Minibinder variants against bacterial DNA polymerase III subunit psi

The target is bacterial DNA polymerase III subunit psi.

Target sequence: MKQSRNNYLEALGIPDFLYSKIYSDKETSTSSNIILVEFKSEISFCEPGECQDLLIKMLASIELNLGNVDLISIEKSMVDEFIKSNSSKVILVMDSSFGSNEPIYFSTHHPKDILKNSKLKRESWEVLKKIKQCLK

Starting binder sequence: MSEEEMEAILRELRKTLKGRLAKIKIPLEASLEEVMAFAERAKRFLHRIGFDVWGVEIEEGKVTLYARLREEFAQ

Here is the predicted structure of the unmutated complex.
Amino acid sequence: MKQSRNNYLEALGIPDFLYSKIYSDKETSTSSNIILVEFKSEISFCEPGECQDLLIKMLASIELNLGNVDLISIEKSMVDEFIKSNSSKVILVMDSSFGSNEPIYFSTHHPKDILKNSKLKRESWEVLKKIKQCLK
Amino acid sequence: MSEEEMEAILRELRKTLKGRLAKIKIPLEASLEEVMAFAERAKRFLHRIGFDVWGVEIEEGKVTLYARLREEFAQ
Repeated sequence: MKQSRNNYLEALGIPDFLYSKIYSDKETSTSSNIILVEFKSEISFCEPGECQDLLIKMLASIELNLGNVDLISIEKSMVDEFIKSNSSKVILVMDSSFGSNEPIYFSTHHPKDILKNSKLKRESWEVLKKIKQCLK
Repeated sequence: MSEEEMEAILRELRKTLKGRLAKIKIPLEASLEEVMAFAERAKRFLHRIGFDVWGVEIEEGKVTLYARLREEFAQ
């Protein structure tokens, strides 16, 4: 279910000026060194809801919050190029069928799948602990 | 349109959308590398005007930024 127009900034010319006039001087926020990747589907961890709430709890278990990570939703066909382009980052691909290639990237279950099968939490926790060790 | 005018428009939009989530859809046909560079610049700009971008969706011909107005800018 999509949120109402009042929750999203879609109209009013914003996209046009972002193409040509992006002000990049004096960034006051830090870009994250940690990227969480999902494959685009009907249920996204970028949307507020049960899936994102679980993701927040999972990150908290390794002393992170949403401000510490970048959430990325991409088509699966783009993932190999995405990983190559972000080789300096810690990458976690959250898809149950996508294997890890440590130390290049990690993989675990997507929160949508963990919601359906809580036994997957322990497998995900083991991967999160590895990521926590990489961050030290 | 000047950068000052764009900032003024965005400030007015921020007032209208106070306390709201923003999902910004941008038509963009570019390489993945170019799309990611664009998203980084857009995140910096949005942060400057009071939004935190927590997520980015990338698909063919479009990028979507998921943002929310930070608490200190919500009034």

All structures and changes in binding described here are computed predictions, not measurements.

1. K23V+E57L is predicted to impair binding severely. In the starting design, binder K23 on strand 1 forms a salt bridge with target E47 and packs against Y8, while binder E57 on strand 2 pairs with target K40 and touches S73. The variant has no reliable placement. Hydrophobic side chains cannot replace either charge pair, though which loss matters more is unclear.

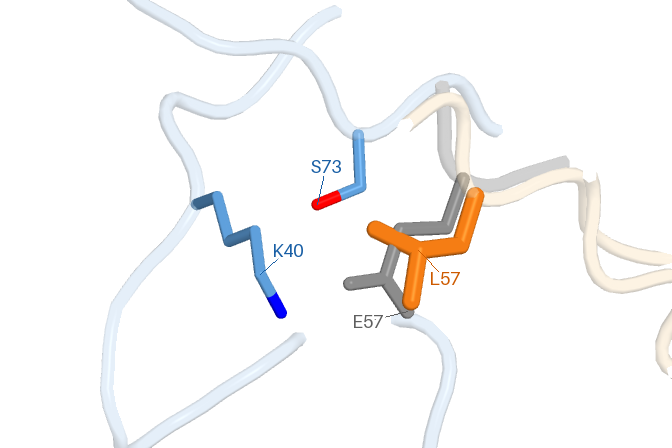
E57L beside target K40 and S73, with the old side chain gray, the new one orange and target residues blue. These views use one predicted model apiece and draw its polar contacts as dashes; the text follows the consensus of the predictions, so the two can differ.

2. With I58Y, the modelled interaction gets stronger. On binder strand 2, isoleucine packs against target I74 and makes a backbone hydrogen bond with S73. Tyrosine keeps both, reaches target I72 and F82, and adds a backbone bond with E75, although binder V56 loses touch with I72. The larger ring probably covers this hydrophobic patch more fully. This variant becomes the baseline.

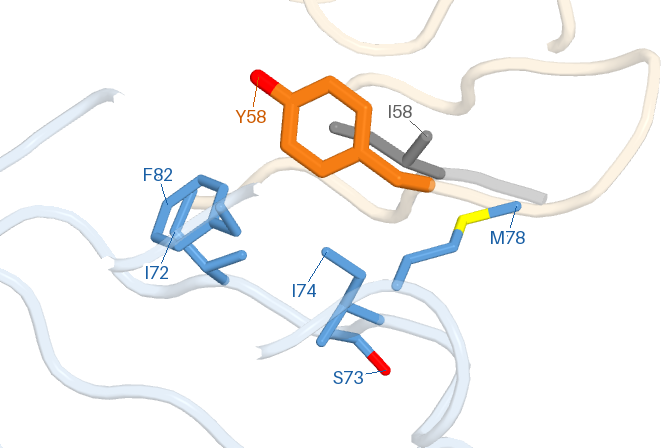
I58Y with target I72, S73, I74, M78 and F82.

3. E59V ranks far worse. The glutamate on binder strand 2 lies against target K40 and E75, forming a salt bridge with the former. Valine removes the like-charge pairing with E75, yet the complex can no longer be modelled with confidence. A long acidic side chain beside K40 seems worth that possible repulsion.

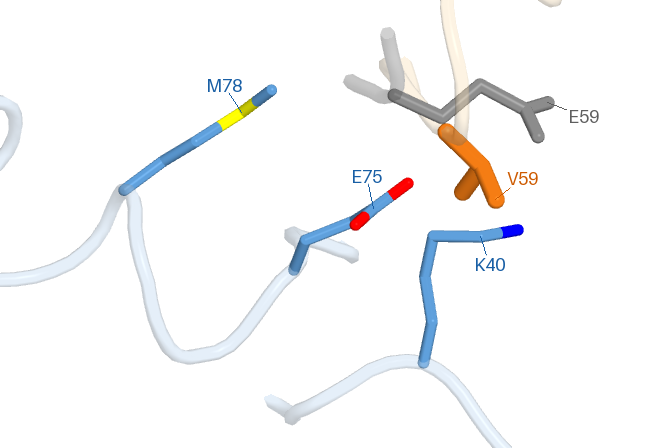
E59V with target K40, E75 and M78.

4. R20H+E57K is predicted to bind much worse. Binder R20, in a loop, only grazes target N6, whereas E57 forms a salt bridge with target K40. No dependable pose emerges. Placing lysine beside lysine is the likelier cause, but the two mutations are not separated.

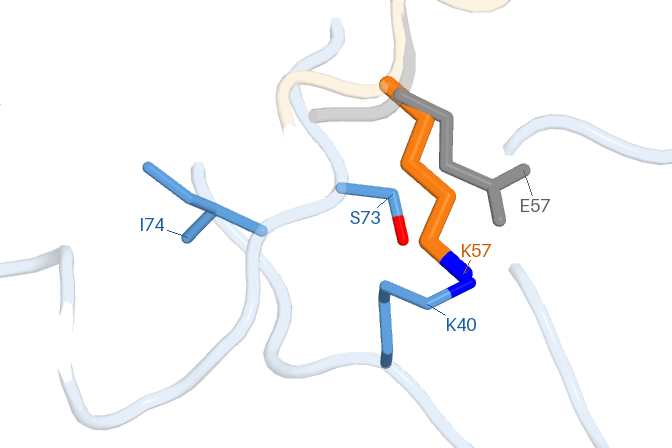
E57K with target K40, S73 and I74.

5. Under L13Q+I26A, the modelled interface deteriorates sharply. Binder L13 on helix 1 packs against target I14, and I26 on strand 1 against Y19. Neither the polar glutamine nor the short alanine holds a contact. The binder shifts, losing its P27 hydrogen bond to target Y19 and its R48 salt bridge with target D25. Reduced hydrophobic packing is a plausible explanation.

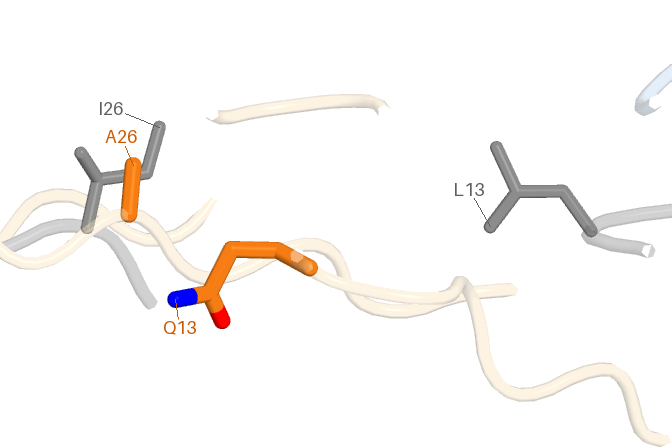
L13Q+I26A, with no target residue near enough to draw.

6. K43S+Y58T ranks far below the baseline. Binder K43 on helix 2 pairs with target D70, and Y58 covers target I72, I74 and F82. Serine has no charge and threonine little reach, so either could account for the failure to find a credible pose.

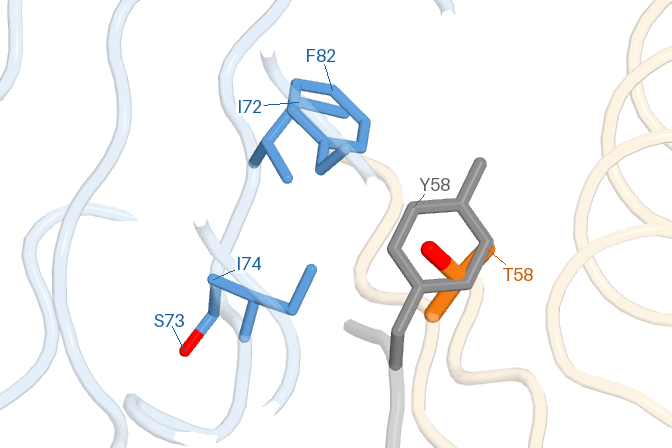
Y58T with target I72, S73, I74 and F82.

7. V56L is predicted to impair binding. Both residues keep the backbone hydrogen bonds from binder strand 2 to target L71 and S73, and leucine adds packing on I72. However, the binder moves, and its M6, L21 and P27 lose contact with target F17, P48 and Y19, respectively. Valine's compact, strand-favoring shape may fit better here.

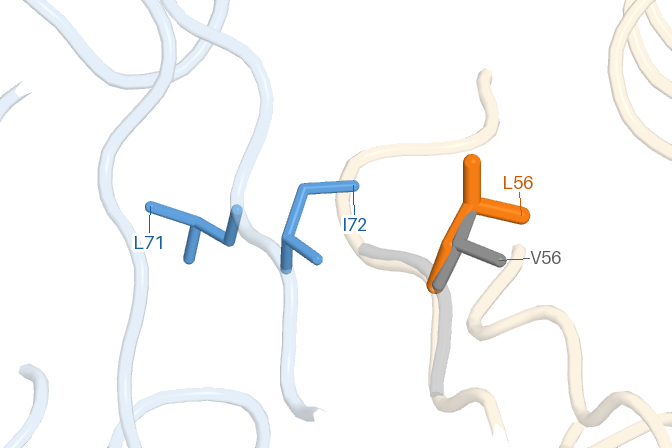
V56L with target L71 and I72.

8. The modelled interaction gets much weaker with M6W+E59A. Binder M6 on helix 1 rests on target F17 and K21, and E59 pairs with target K40. The variant's placement is uncertain. Tryptophan may be too bulky, but the result also resembles E59V, where replacing the glutamate alone is enough.

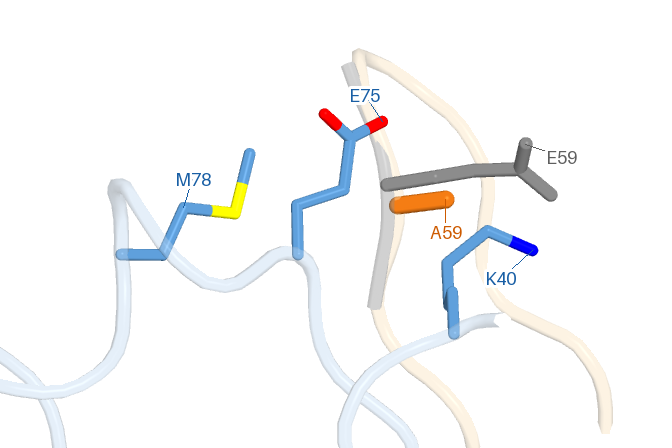
E59A with target K40, E75 and M78.

9. K23R ranks about level with the baseline and is not adopted. Arginine preserves the salt bridge from binder strand 1 to target E47. The pose shifts, dropping this position's backbone bond with target N7 and the contact of binder M6 with target F17. Either positive side chain appears to serve.

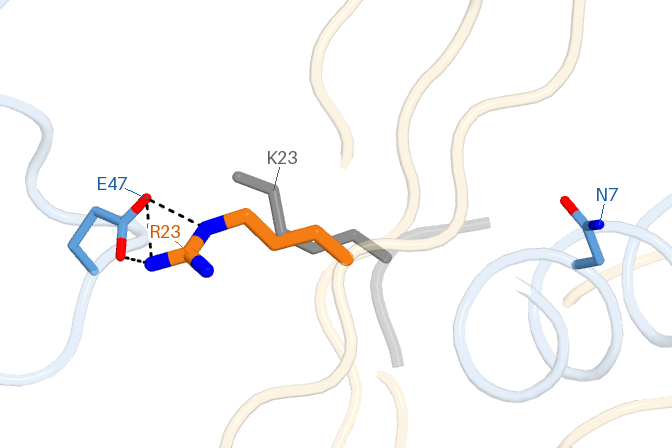
K23R with target N7 and E47.

10. T16S+E71L is predicted to improve binding. Binder T16 on helix 1 brushes target N6, while serine makes no lasting contact. In a binder loop, E71 has no regular partner, but leucine packs against target L18. As the pose adjusts, binder L10 and L13 gain target Y8 and L12, while binder M6, L21 and I26 lose contacts. Neither mutation can be credited alone, and both enter the baseline.

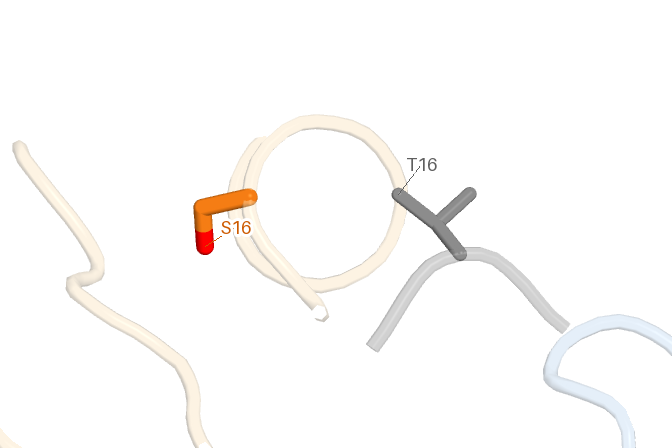
T16S, with no target residue within drawing range.

11. Y58Q is predicted to bind far worse. Glutamine replaces the binder ring lying across target I72, I74 and F82, and no trustworthy complex results. This single mutation suggests that the patch needs a large nonpolar surface, which a flexible amide cannot supply.

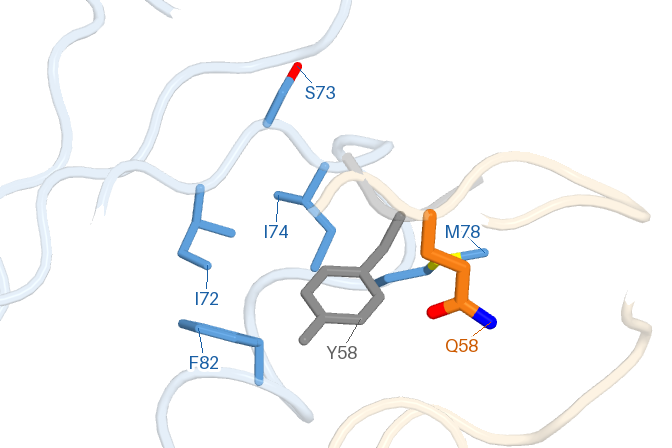
Y58Q with target I72, S73, I74, M78 and F82.

12. For E7D+L32N, the modelled interface deteriorates greatly. Binder position 7 on helix 1 holds no contact in either form. On helix 2, L32 packs against target E81 and F82. Asparagine touches target M78 and hydrogen-bonds to E81 but leaves F82, and the binder takes a different pose. The new polar bond probably cannot make up for the lost hydrophobic packing.

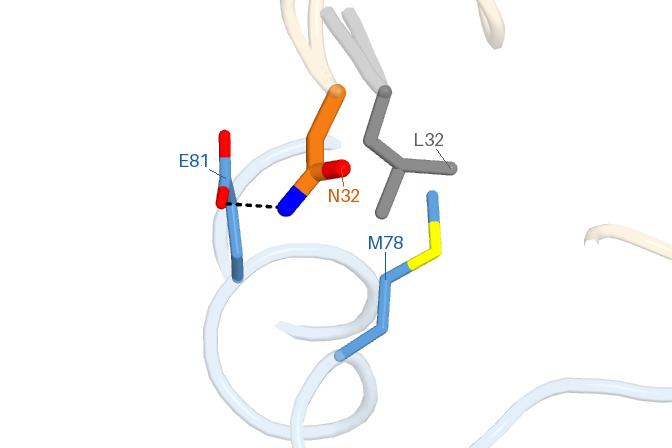
L32N with target M78 and E81.

13. L71D leaves predicted binding essentially unchanged, and the baseline keeps leucine. The binder loop gives up packing on target L18 for a glancing contact with S20. In the shifted pose, binder R20 gains a salt bridge with target D16, while binder L10 and L13 lose target Y8 and L12. The leucine contact thus looks dispensable, or is offset by the rearrangement.

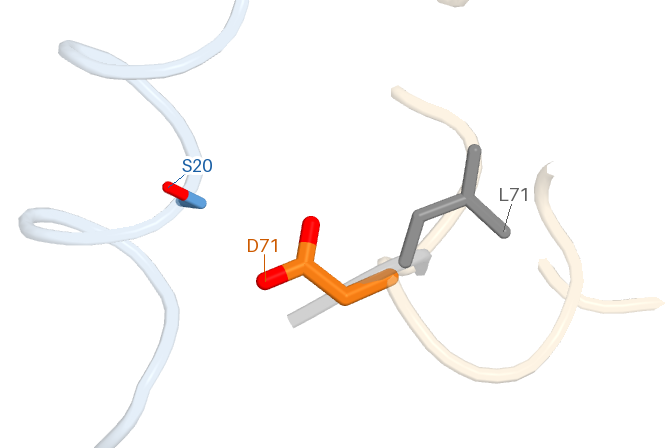
L71D with target S20.

14. G55P ranks much worse. The glycine only skims target C46 and L71, but it sits on binder strand 2 between W54 and V56, which both hydrogen-bond to the target's backbone. Proline lacks an amide hydrogen and restricts backbone shape, so it probably distorts this pairing. The model settles on no convincing arrangement.

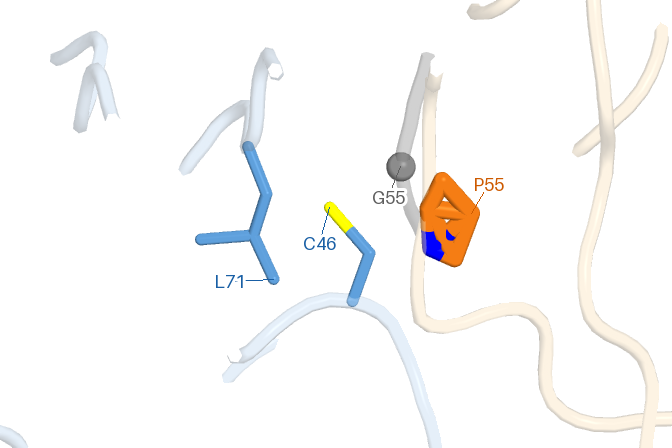
G55P with target C46 and L71.

15. K43N+H47K is predicted to impair binding heavily. On binder helix 2, K43 forms a salt bridge with target D70 and H47 lies against target E27. Although lysine might suit that glutamate, the variant cannot be placed reliably. As in variant 6, the D70 charge pair is removed, but again alongside another mutation.

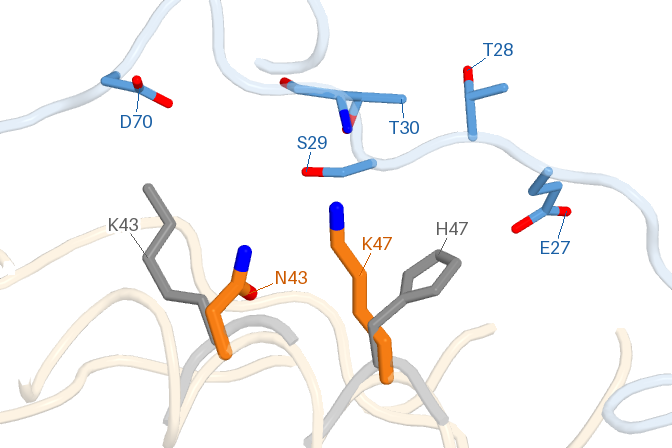
K43N+H47K with target E27, T28, S29, T30 and D70.

16. With R11I+K25E, the modelled interface improves. Binder position 11 on helix 1 and position 25 on strand 1 have no persistent target contact in the baseline or the variant, so contacts do not explain the gain. An effect on overall charge or the binder's fold is possible. Both mutations join the baseline.

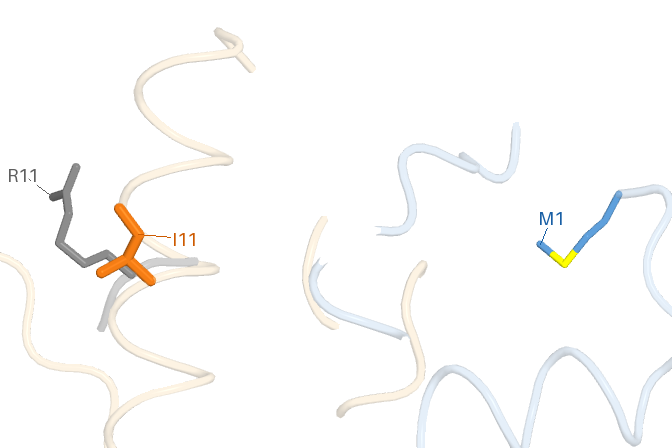
R11I with target M1.

17. M36K+G50S is predicted to bind much worse. Binder M36 on helix 2 packs against target F82 and S85, while G50 lies in a loop without a steady partner. The resulting pose is unreliable. A charge beside F82 is likely unfavorable, though losing glycine could also strain the loop.

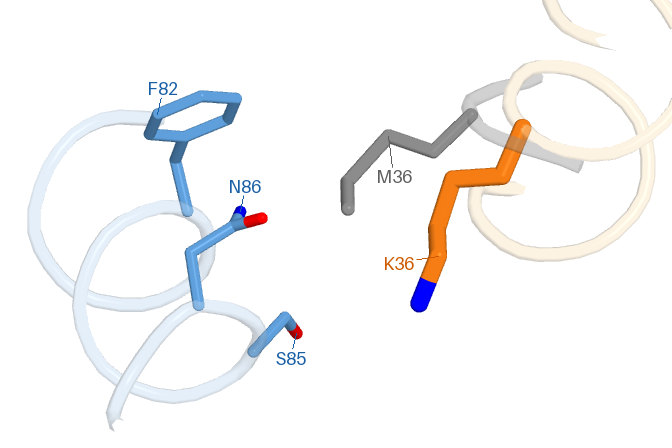
M36K with target F82, S85 and N86.

18. R14M+Y58A makes the modelled interaction far weaker. On binder helix 1, methionine adds only a faint contact with target L12 where arginine has none. Alanine at 58 keeps the backbone bond with target S73 but loses the one with E75 and all packing on I72, I74 and F82. The binder shifts, and its M36 and E40 leave target S85 and S31. Losing the ring is the probable cause, consistent with Y58Q.

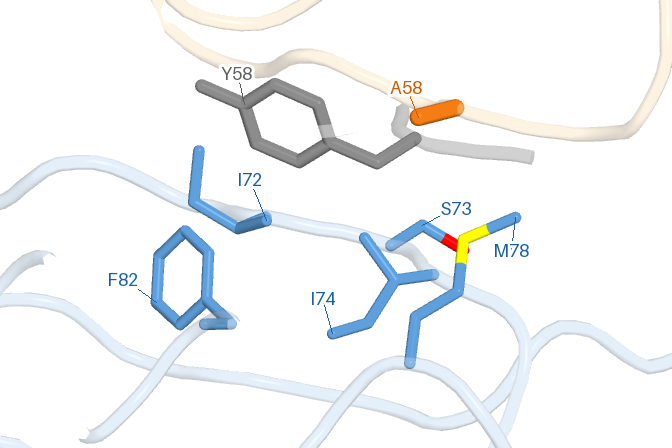
Y58A with target I72, S73, I74, M78 and F82.

19. L10F+E59I ranks far worse. Binder L10 on helix 1 has no stable contact in this baseline, while E59 lies against target K40 and E75. No well-defined complex is predicted. Phenylalanine may contribute, but isoleucine repeats the pattern of valine and alanine, suggesting that nonpolar residues suit this charged site poorly.

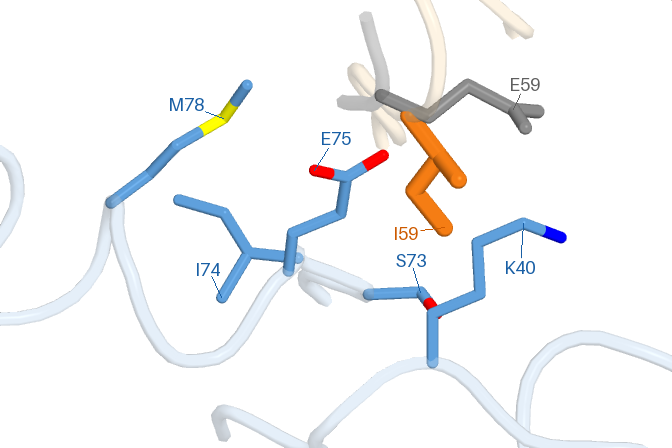
E59I with target K40, S73, I74, E75 and M78.

The best design is variant 16, which carries R11I+T16S+K25E+I58Y+E71L. It is predicted to bind far better than the start, and its interface is modelled with confidence.

Final binder sequence: MSEEEMEAILIELRKSLKGRLAKIEIPLEASLEEVMAFAERAKRFLHRIGFDVWGVEYEEGKVTLYARLRLEFAQ

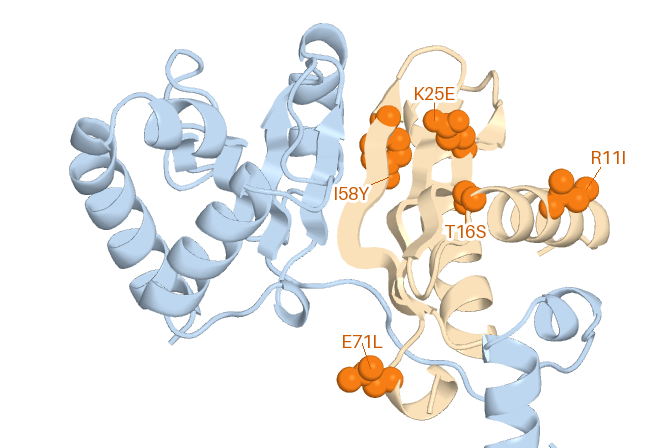
The final complex, with the target pale blue, the binder pale orange and side chains differing from the start as orange spheres.

The predictions favor a binder whose strand 2 pairs with the target backbone from L71 to E75, through binder W54, V56 and Y58. They favor glycine over proline at 55, valine over leucine at 56, and a large aromatic side chain at 58 to cover target I72, I74 and F82. Hydrophobic binder residues at 32 and 36 also pack on F82, though the evidence for them comes from paired mutations.

Around this core, the predictions favor glutamates at binder 57 and 59 beside target K40, lysine or arginine at 23 facing target E47, and lysine at 43 facing target D70. Support for 57 and 43 likewise rests on paired mutations. Binder E40, H47 and Y66 add contacts with target S31, T28 and E47, respectively. The changes to avoid are small or polar replacements for Y58, nonpolar residues at 59, loss of the charge pairs, and substitutions that disturb the paired strand.